Side-chain changes in a minibinder directed at a PNKP phosphatase domain

A loop phenylalanine was the most distinctive residue of the target site, where binder side chains from a helix and two loops gathered around its ring. The target was a polynucleotide kinase PNKP phosphatase domain-containing protein from an Acidimicrobiaceae bacterium, and its partner was a 63-residue minibinder.

Target sequence: MTSTPDNWYFRGSATDGGAPAGGPLVILDLDGIISDATHRQHYLRGAFKDFRGFFTAAPDDPPYESGLALAASIADDHTVAILTARPHYMADDTRRWLAAHDVRHDLLILRPEHGRGSRGASADFKRHELSRLRTAGFEITAAIDDDERIIEMYRSEGVFALYVHSGYYERDDAARVLK

Starting binder sequence: MIKLPFKTTEDAIEKIREMPEPVAELFERQVRANVAVGDYDITIFVAEPGDDAPLIVILRPRQ

Computed backbone of the complex, before any changes:
């Protein structure tokens, strides 16, 4: 019953005359799950990370075929929420990208421009949005993400999580798995 | 948390089927879709006895 947050984008009122009123929902990360961000990882290597370059290159991402298939499969019986740490200024480009690749989804959530979650750790932002989804009446069936820190956050919040290893967060050796 | 890699996709699916429906159905579909693409092996974390956290399922690219 809350008003729609300004960082929440429902796909074209696709459910006709309004946002879903709750029920089962799956949370999908975007980068590394649906959008192949491999070509832009170089912006984050080195001592001086170029986050603006990294995000503004996102319109050139190819999709992951497995991600497209997953979203389509889930949409048959769940609300599909894409929850991404992409910054607010990428909202229009991200929406265009999702439309261009016919990504099945009901809801897109990005970092807001202001307030809680606009800055800081992605895990804190996503934890806050999980809480907002629950308050809105959604029952979170599962979450899928490529960032081990986010998976640990979902686990701590009682959400079943599927980790997809994108390789984007690899460092030196074997400690790539949650502990 | 202990990583328990599975020898086959079907062994991983059997572990996934221990999750409640519809979680198990969802995760099985995702695993099979990713295996069909051919780029992933599967690693599943099993929570230690006494943990409250749900099971984590991990897909890893083949190397």
């Amino acid at each position: 019953m809350t008003s729609t947050p300004d960082n929440w984008y429902f796909r074209g009122s696709a459910t006709d005359g309004g946002a879903p009123a709750g029920g089962p929902l799956v949370i999908l990360d975007l980068d590394g799950i649906i959008s192949d961000a491999t070509h832009r990882q170089h912006y984050l290597r080195g001592a001086f990370k170029d986050f603006r370059g990294f995000f503004t290159a996102a319109p050139d991402d190819p999709p992951y075929e497995s991600g497209l298939a997953l979203a389509a499969s889930i949409a048959d019986d769940h609300t599909v929420a894409i929850l991404t740490a992409r910054p607010h200024y990428m909202a229009d480009d991200t929406r265009r990208w999702l439309a261009a690749h016919d990504v099945r989804h009901d809801l897109l959530i990005l970092r807001p421009e202001h307030g809680r979650g606009s800055r800081g750790a992605s895990a804190d932002f996503k934890r806050h949005e999980l809480s907002r989804l629950r308050t809105a009446g959604f029952e979170i069936t599962a979450a899928i993400d490529d960032d081990e820190r986010i998976i640990e956050m979902y686990r701590s919040e009682g959400v079943f999580a599927l980790y997809v290893h994108s390789g984007y967060y690899e460092r030196d050796d074997a400690a790539r798995v949650l502990k | 948390m202990i990583k328990l890699p599975f020898k086959t996709t079907e062994d991983a699916i059997e572990k996934i089927r221990e999750m409640p429906e519809p979680v198990a159905e969802l995760f099985e579909r995702q695993v099979r879709a990713n295996v069909a693409v051919g780029d992933y092996d599967i690693t599943i974390f099993v929570a230690e006895p006494g943990d409250d956290a749900p099971l984590i399922v991990i897909l890893r690219p083949r190397q």

However plausible, all structures and binding effects described here were computed rather than measured. In the starting complex, the binder's third strand paired with the target backbone at A161, Y163 and H165, just beyond the phenylalanine, F160. Its second helix lay across target V26, L70, I74 and L162. Each variant was built from, and compared with, the best design up to that point, termed the incumbent.

(1) The first variant combined M1->K with V23->I. Binder M1 had rested against target R155, and V23, in the second helix, against T141 and F160. The variant was predicted to bind the target worse. No reliable arrangement of the complex emerged, and neither change could be blamed individually.

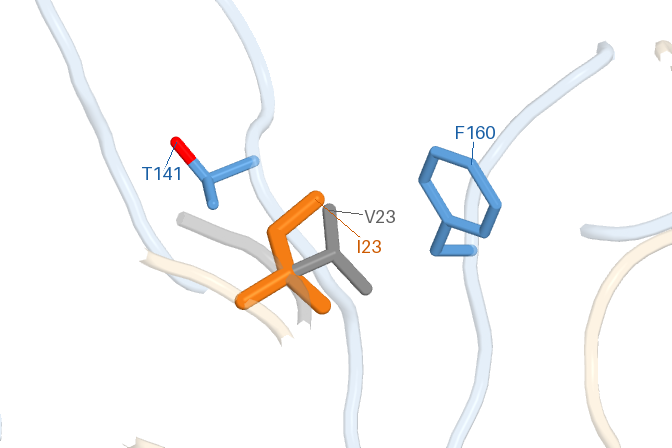
Binder V23->I beside target T141 and F160, with the old side chain in gray, the new one in orange and target residues in blue. The close-ups each come from a single predicted structure, whose polar contacts are dashed; the text counts only contacts that most of the models share.

(2) I58->F replaced a third-strand isoleucine that lay against target Y163. The expected effect on affinity was detrimental. The binder could not be placed with confidence, but a rigid ring may have been too bulky beside the target's tyrosine.

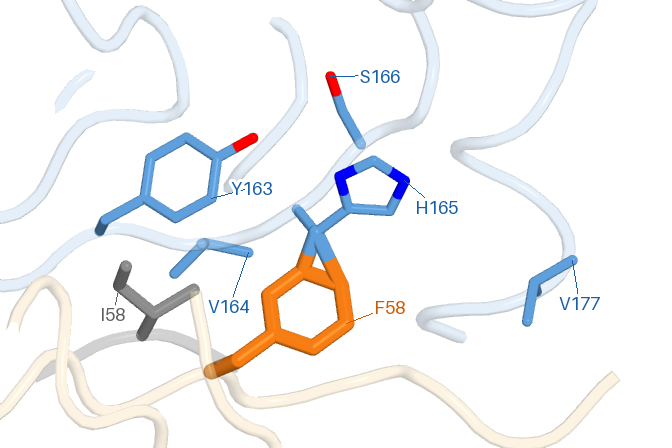
Binder I58->F with target Y163, V164, H165, S166 and V177.

(3) P61->S altered the end of the same strand, where proline touched target H165. Given this change, the binder was judged likely to bind no differently, and the incumbent stayed. Serine made no consistent contact, and binder A53 left target R155, suggesting that neither lost contact contributed much.

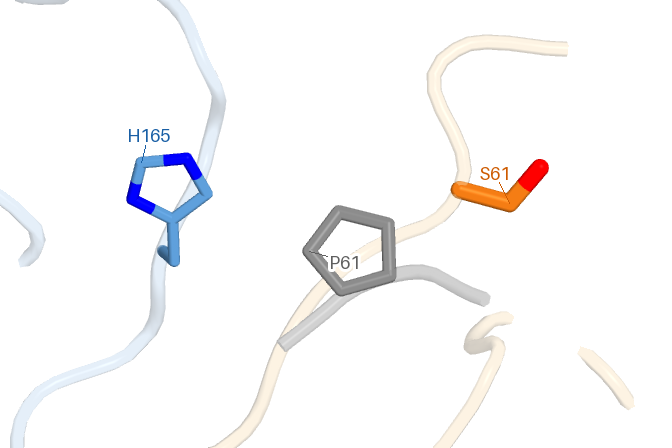
Binder P61->S beside target H165.

(4) L26->V and Q30->L both fell in the second helix, where L26 had met target V26 and I74, and Q30 had met L70 and L162. According to the model, the pair likely had no effect on binding, and it was not retained. The shorter valine kept only target V26, whereas L30 added I144 and binder A33 reached A69 and L70. These hydrophobic gains may have offset the losses, which included the hydrogen bond from binder R29 to the side chain of target S73.

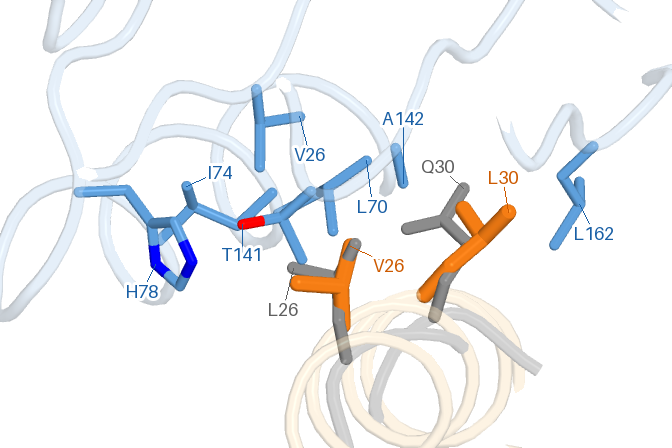
Binder L26->V and Q30->L among target residues including V26, L70, I74 and L162.

(5) F45->Y changed a second-strand residue touching target L178, and I58->E replaced the isoleucine against Y163. Owing to these changes, the complex was predicted to strengthen, and the variant became the incumbent. Y45 still touched L178, while E58 kept Y163 and gained a hydrogen bond to target H165. Binder R60 formed a salt bridge with target E170, although binder N34 lost its hydrogen bond to S66. A flexible glutamate, able to accept a hydrogen bond, may have suited position 58 as phenylalanine had not, but neither change was tested alone.

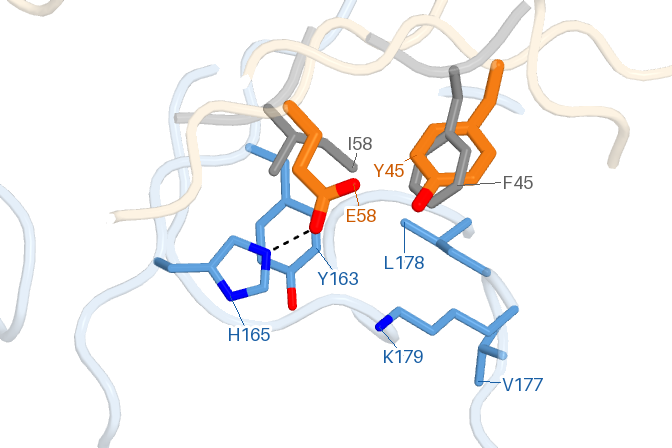
Binder F45->Y and I58->E with target Y163, H165, V177, L178 and K179.

(6) L59->R replaced a third-strand leucine whose side chain lay on target L162 and whose backbone paired with Y163 and H165. Built from the new incumbent, this variant was by far the weaker binder in the prediction. No dependable pose was obtained. A charge on this hydrophobic surface was probably costly and may have disturbed the strand pairing.

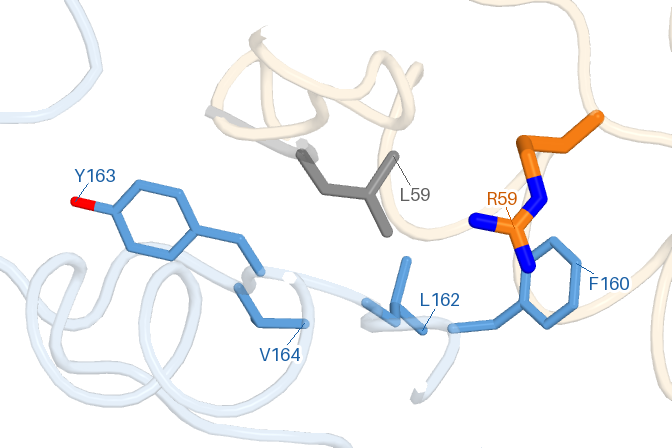
Binder L59->R, laid onto the earlier design's pose, with target F160, L162, Y163 and V164.

(7) M19->R changed a loop methionine that leaned on target F160. The variant was predicted to bind the target far worse. Its contacts could not be established, but arginine's charged tip was presumably a poor substitute for nonpolar packing around the ring.

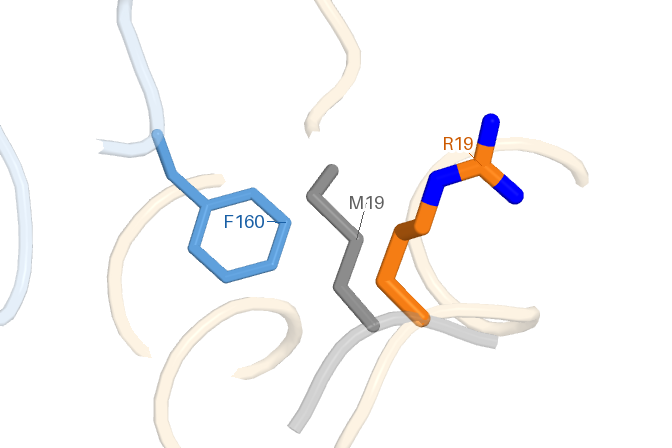
Binder M19->R beside target F160.

(8) R60->V removed a third-strand arginine that lay against target H165, hydrogen-bonded to it and formed a salt bridge with E170, while sitting near the like-charged R176. The computed effect on affinity was strongly detrimental. The complex had no trustworthy geometry. Although valine favors strands, it probably lacked the reach and polar groups needed here.

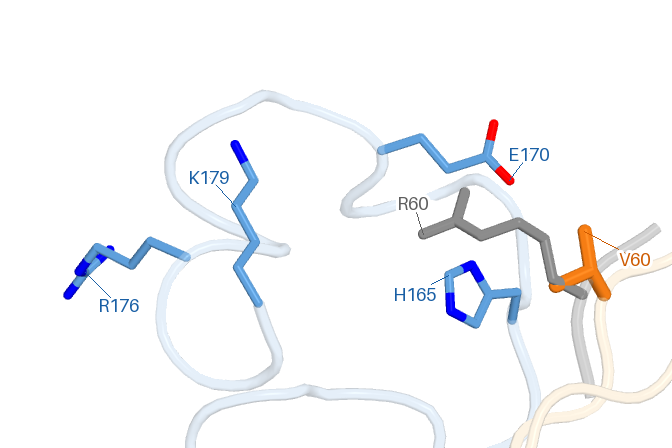
Binder R60->V with target H165, E170, R176 and K179.

(9) R60->H put histidine in place of the same arginine, next to target H165 and E170. With this change, the binder was expected to bind far worse. Again its placement was uncertain. Since a polar ring served as poorly as valine, arginine's length, its charge or both seemed to matter.

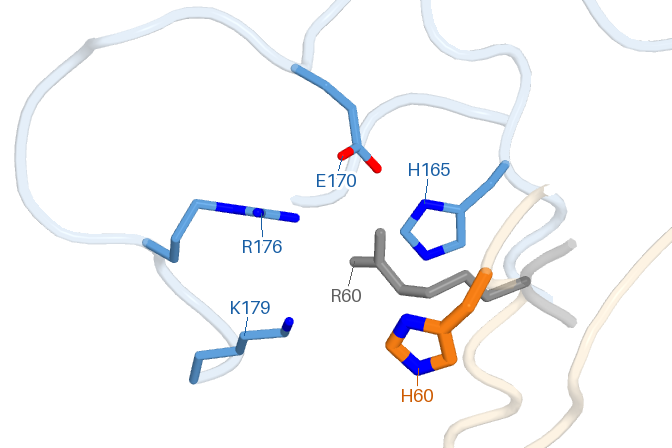
Binder R60->H, laid onto the earlier design's pose, with target H165, E170, R176 and K179.

(10) M19->I exchanged the methionine on target F160 for another hydrophobic residue. The model indicated that this likely diminished binding greatly, and it offered no convincing pose. Hydrophobicity alone was apparently insufficient: the position may have required a side chain both uncharged and unbranched, which neither arginine nor isoleucine supplied.

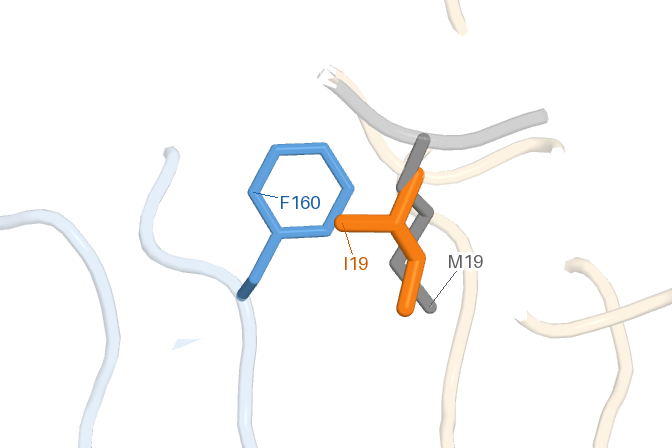
Binder M19->I, laid onto the earlier design's pose, beside target F160.

(11) L55->A shortened a loop residue just before the third strand, where leucine had only grazed target F160 and A161. As a result, the modelled complex strengthened greatly, and the variant became the incumbent. A55 settled against F160, binder P54 gained contact with target R155, and binder R29 hydrogen-bonded to the backbone of S73. Binder E58 lost its contacts with target H165, and R60 switched its salt bridge from target E170 to E148. Removing a bulky, little-used side chain may have let the loop seat more closely.

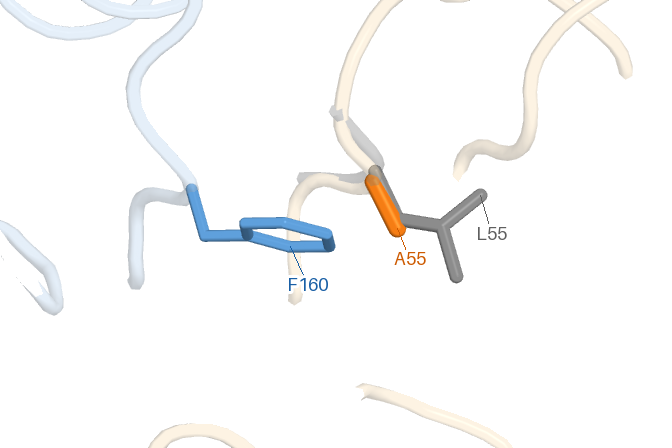
Binder L55->A beside target F160.

(12) N34->A replaced a second-helix asparagine that by then only brushed target S66 and V164. Derived from the incumbent, this variant was the stronger predicted binder and succeeded it. A34 scarcely reached target L70, but binder P22 now met H78 and T141, and L26 added T141, while the bridge from R60 to target E148 disappeared. The benefit was perhaps indirect, arising from alanine's greater preference for helices.

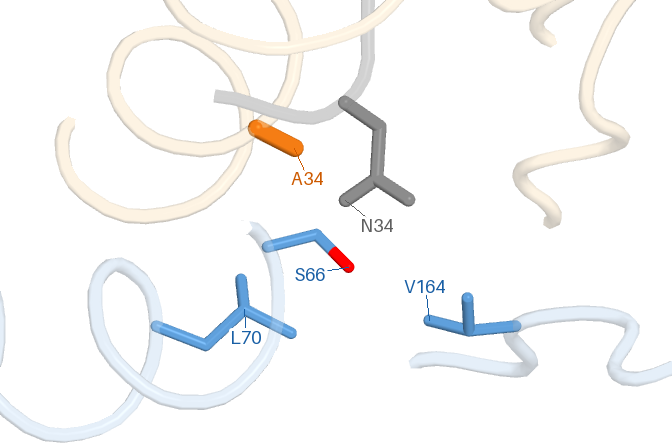
Binder N34->A with target S66, L70 and V164.

(13) M1->E changed the binder's first residue, which touched target R155. The variant was predicted to bind about as well and was not adopted. Glutamate kept the contact and added a salt bridge to R155, but an ion pair at a presumably mobile terminus may have yielded little net gain.

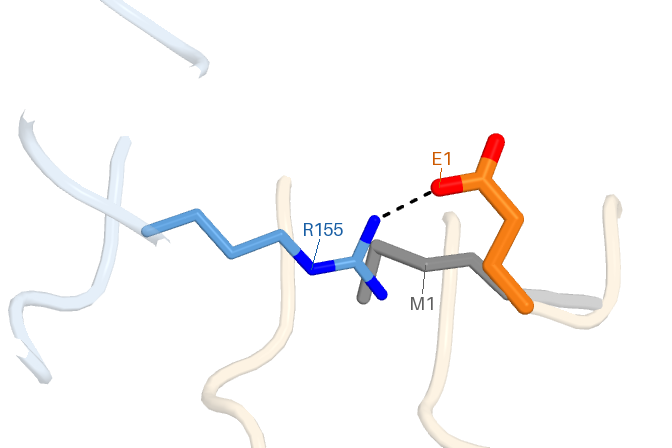
Binder M1->E beside target R155.

(14) A55->S added a hydroxyl to the loop alanine, which lay on target F160 and shared a backbone hydrogen bond with A161. No effect on affinity was expected, and alanine was kept. Serine preserved both interactions, suggesting that small size mattered more here than hydrophobicity.

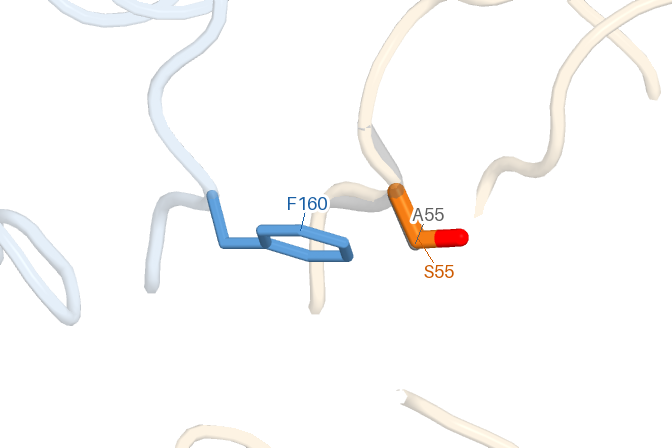
Binder A55->S beside target F160.

(15) A53->Y and P54->I altered the same loop. A53 had made marginal contact with target R155, whereas P54 fitted against R155, G158, V159 and F160. Given both changes, the binder was predicted to bind far worse. Y53 reached F160, but I54 merely skimmed it and lacked proline's other contacts. Binder P22 also left target H78 and T141, and L26 left V26, although R29 gained polar contacts with S73 and D77. Loss of proline's compact, rigid fit was a plausible cause, but could not be separated from the added tyrosine.

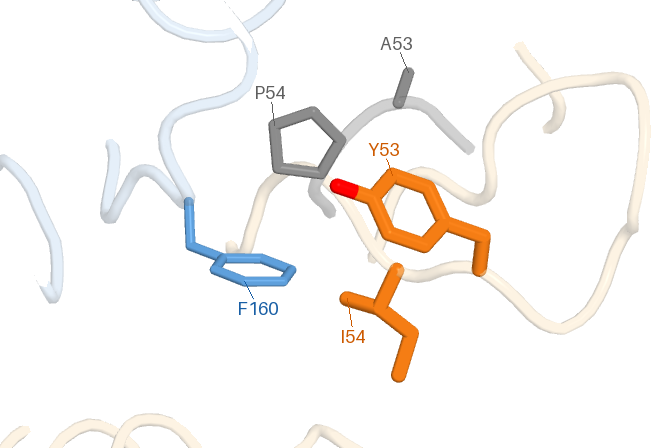
Binder A53->Y and P54->I beside target F160, with the old binder laid onto the new pose.

(16) L26->V was paired with F27->Y in the second helix. L26 had touched target V26, I74 and T141, and F27 had touched A142, F160, A161 and L162. By the model's account, binding was likely unaffected, so the incumbent stood. Valine traded target I74 for H78, and tyrosine lost A142 but hydrogen-bonded to the backbone of A161. Binder A55 lost its own bond to A161, so the gains and losses may have cancelled.

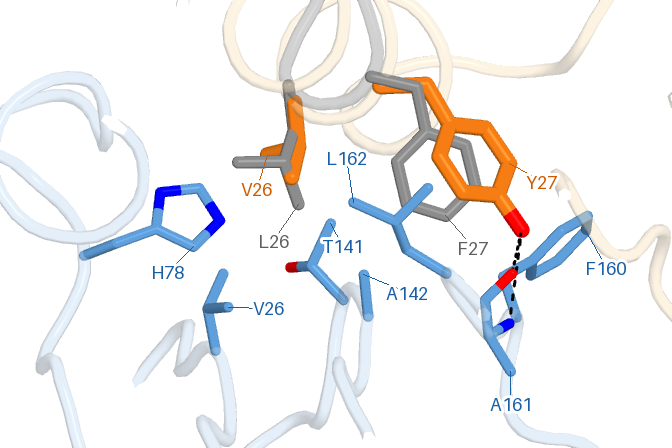
Binder L26->V and F27->Y with target V26, H78, T141, A142, F160, A161 and L162.

The best design of the series was variant 12, which carried N34->A, F45->Y, L55->A and I58->E. It was predicted to bind far better than the start, through a confidently modelled interface.

Final binder sequence: MIKLPFKTTEDAIEKIREMPEPVAELFERQVRAAVAVGDYDITIYVAEPGDDAPAIVELRPRQ

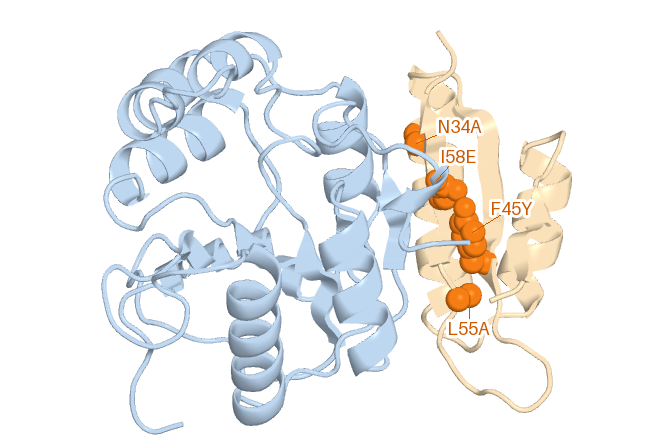
The whole final complex, with the target in pale blue, the binder in pale orange and side chains differing from the start as orange spheres.

Overall, the predictions favored a binder whose A55, V57 and L59 paired with the target backbone at A161, Y163 and H165, and whose nonpolar side chains covered target F160 and L162. On the binder, this meant methionine at 19, leucine at 59, an aromatic ring at 27 and probably proline at 54. Near target H165, they favored arginine at 60 and glutamate at 58, the latter tested only alongside tyrosine at 45. Small residues were preferred at 55 (alanine or serine) and 34 (alanine), while positions 1, 26, 30 and 61 tolerated some variation. The changes to avoid were arginine at 19 or 59, isoleucine at 19, phenylalanine at 58, shorter side chains at 60 and added bulk in the loop from 53 to 55.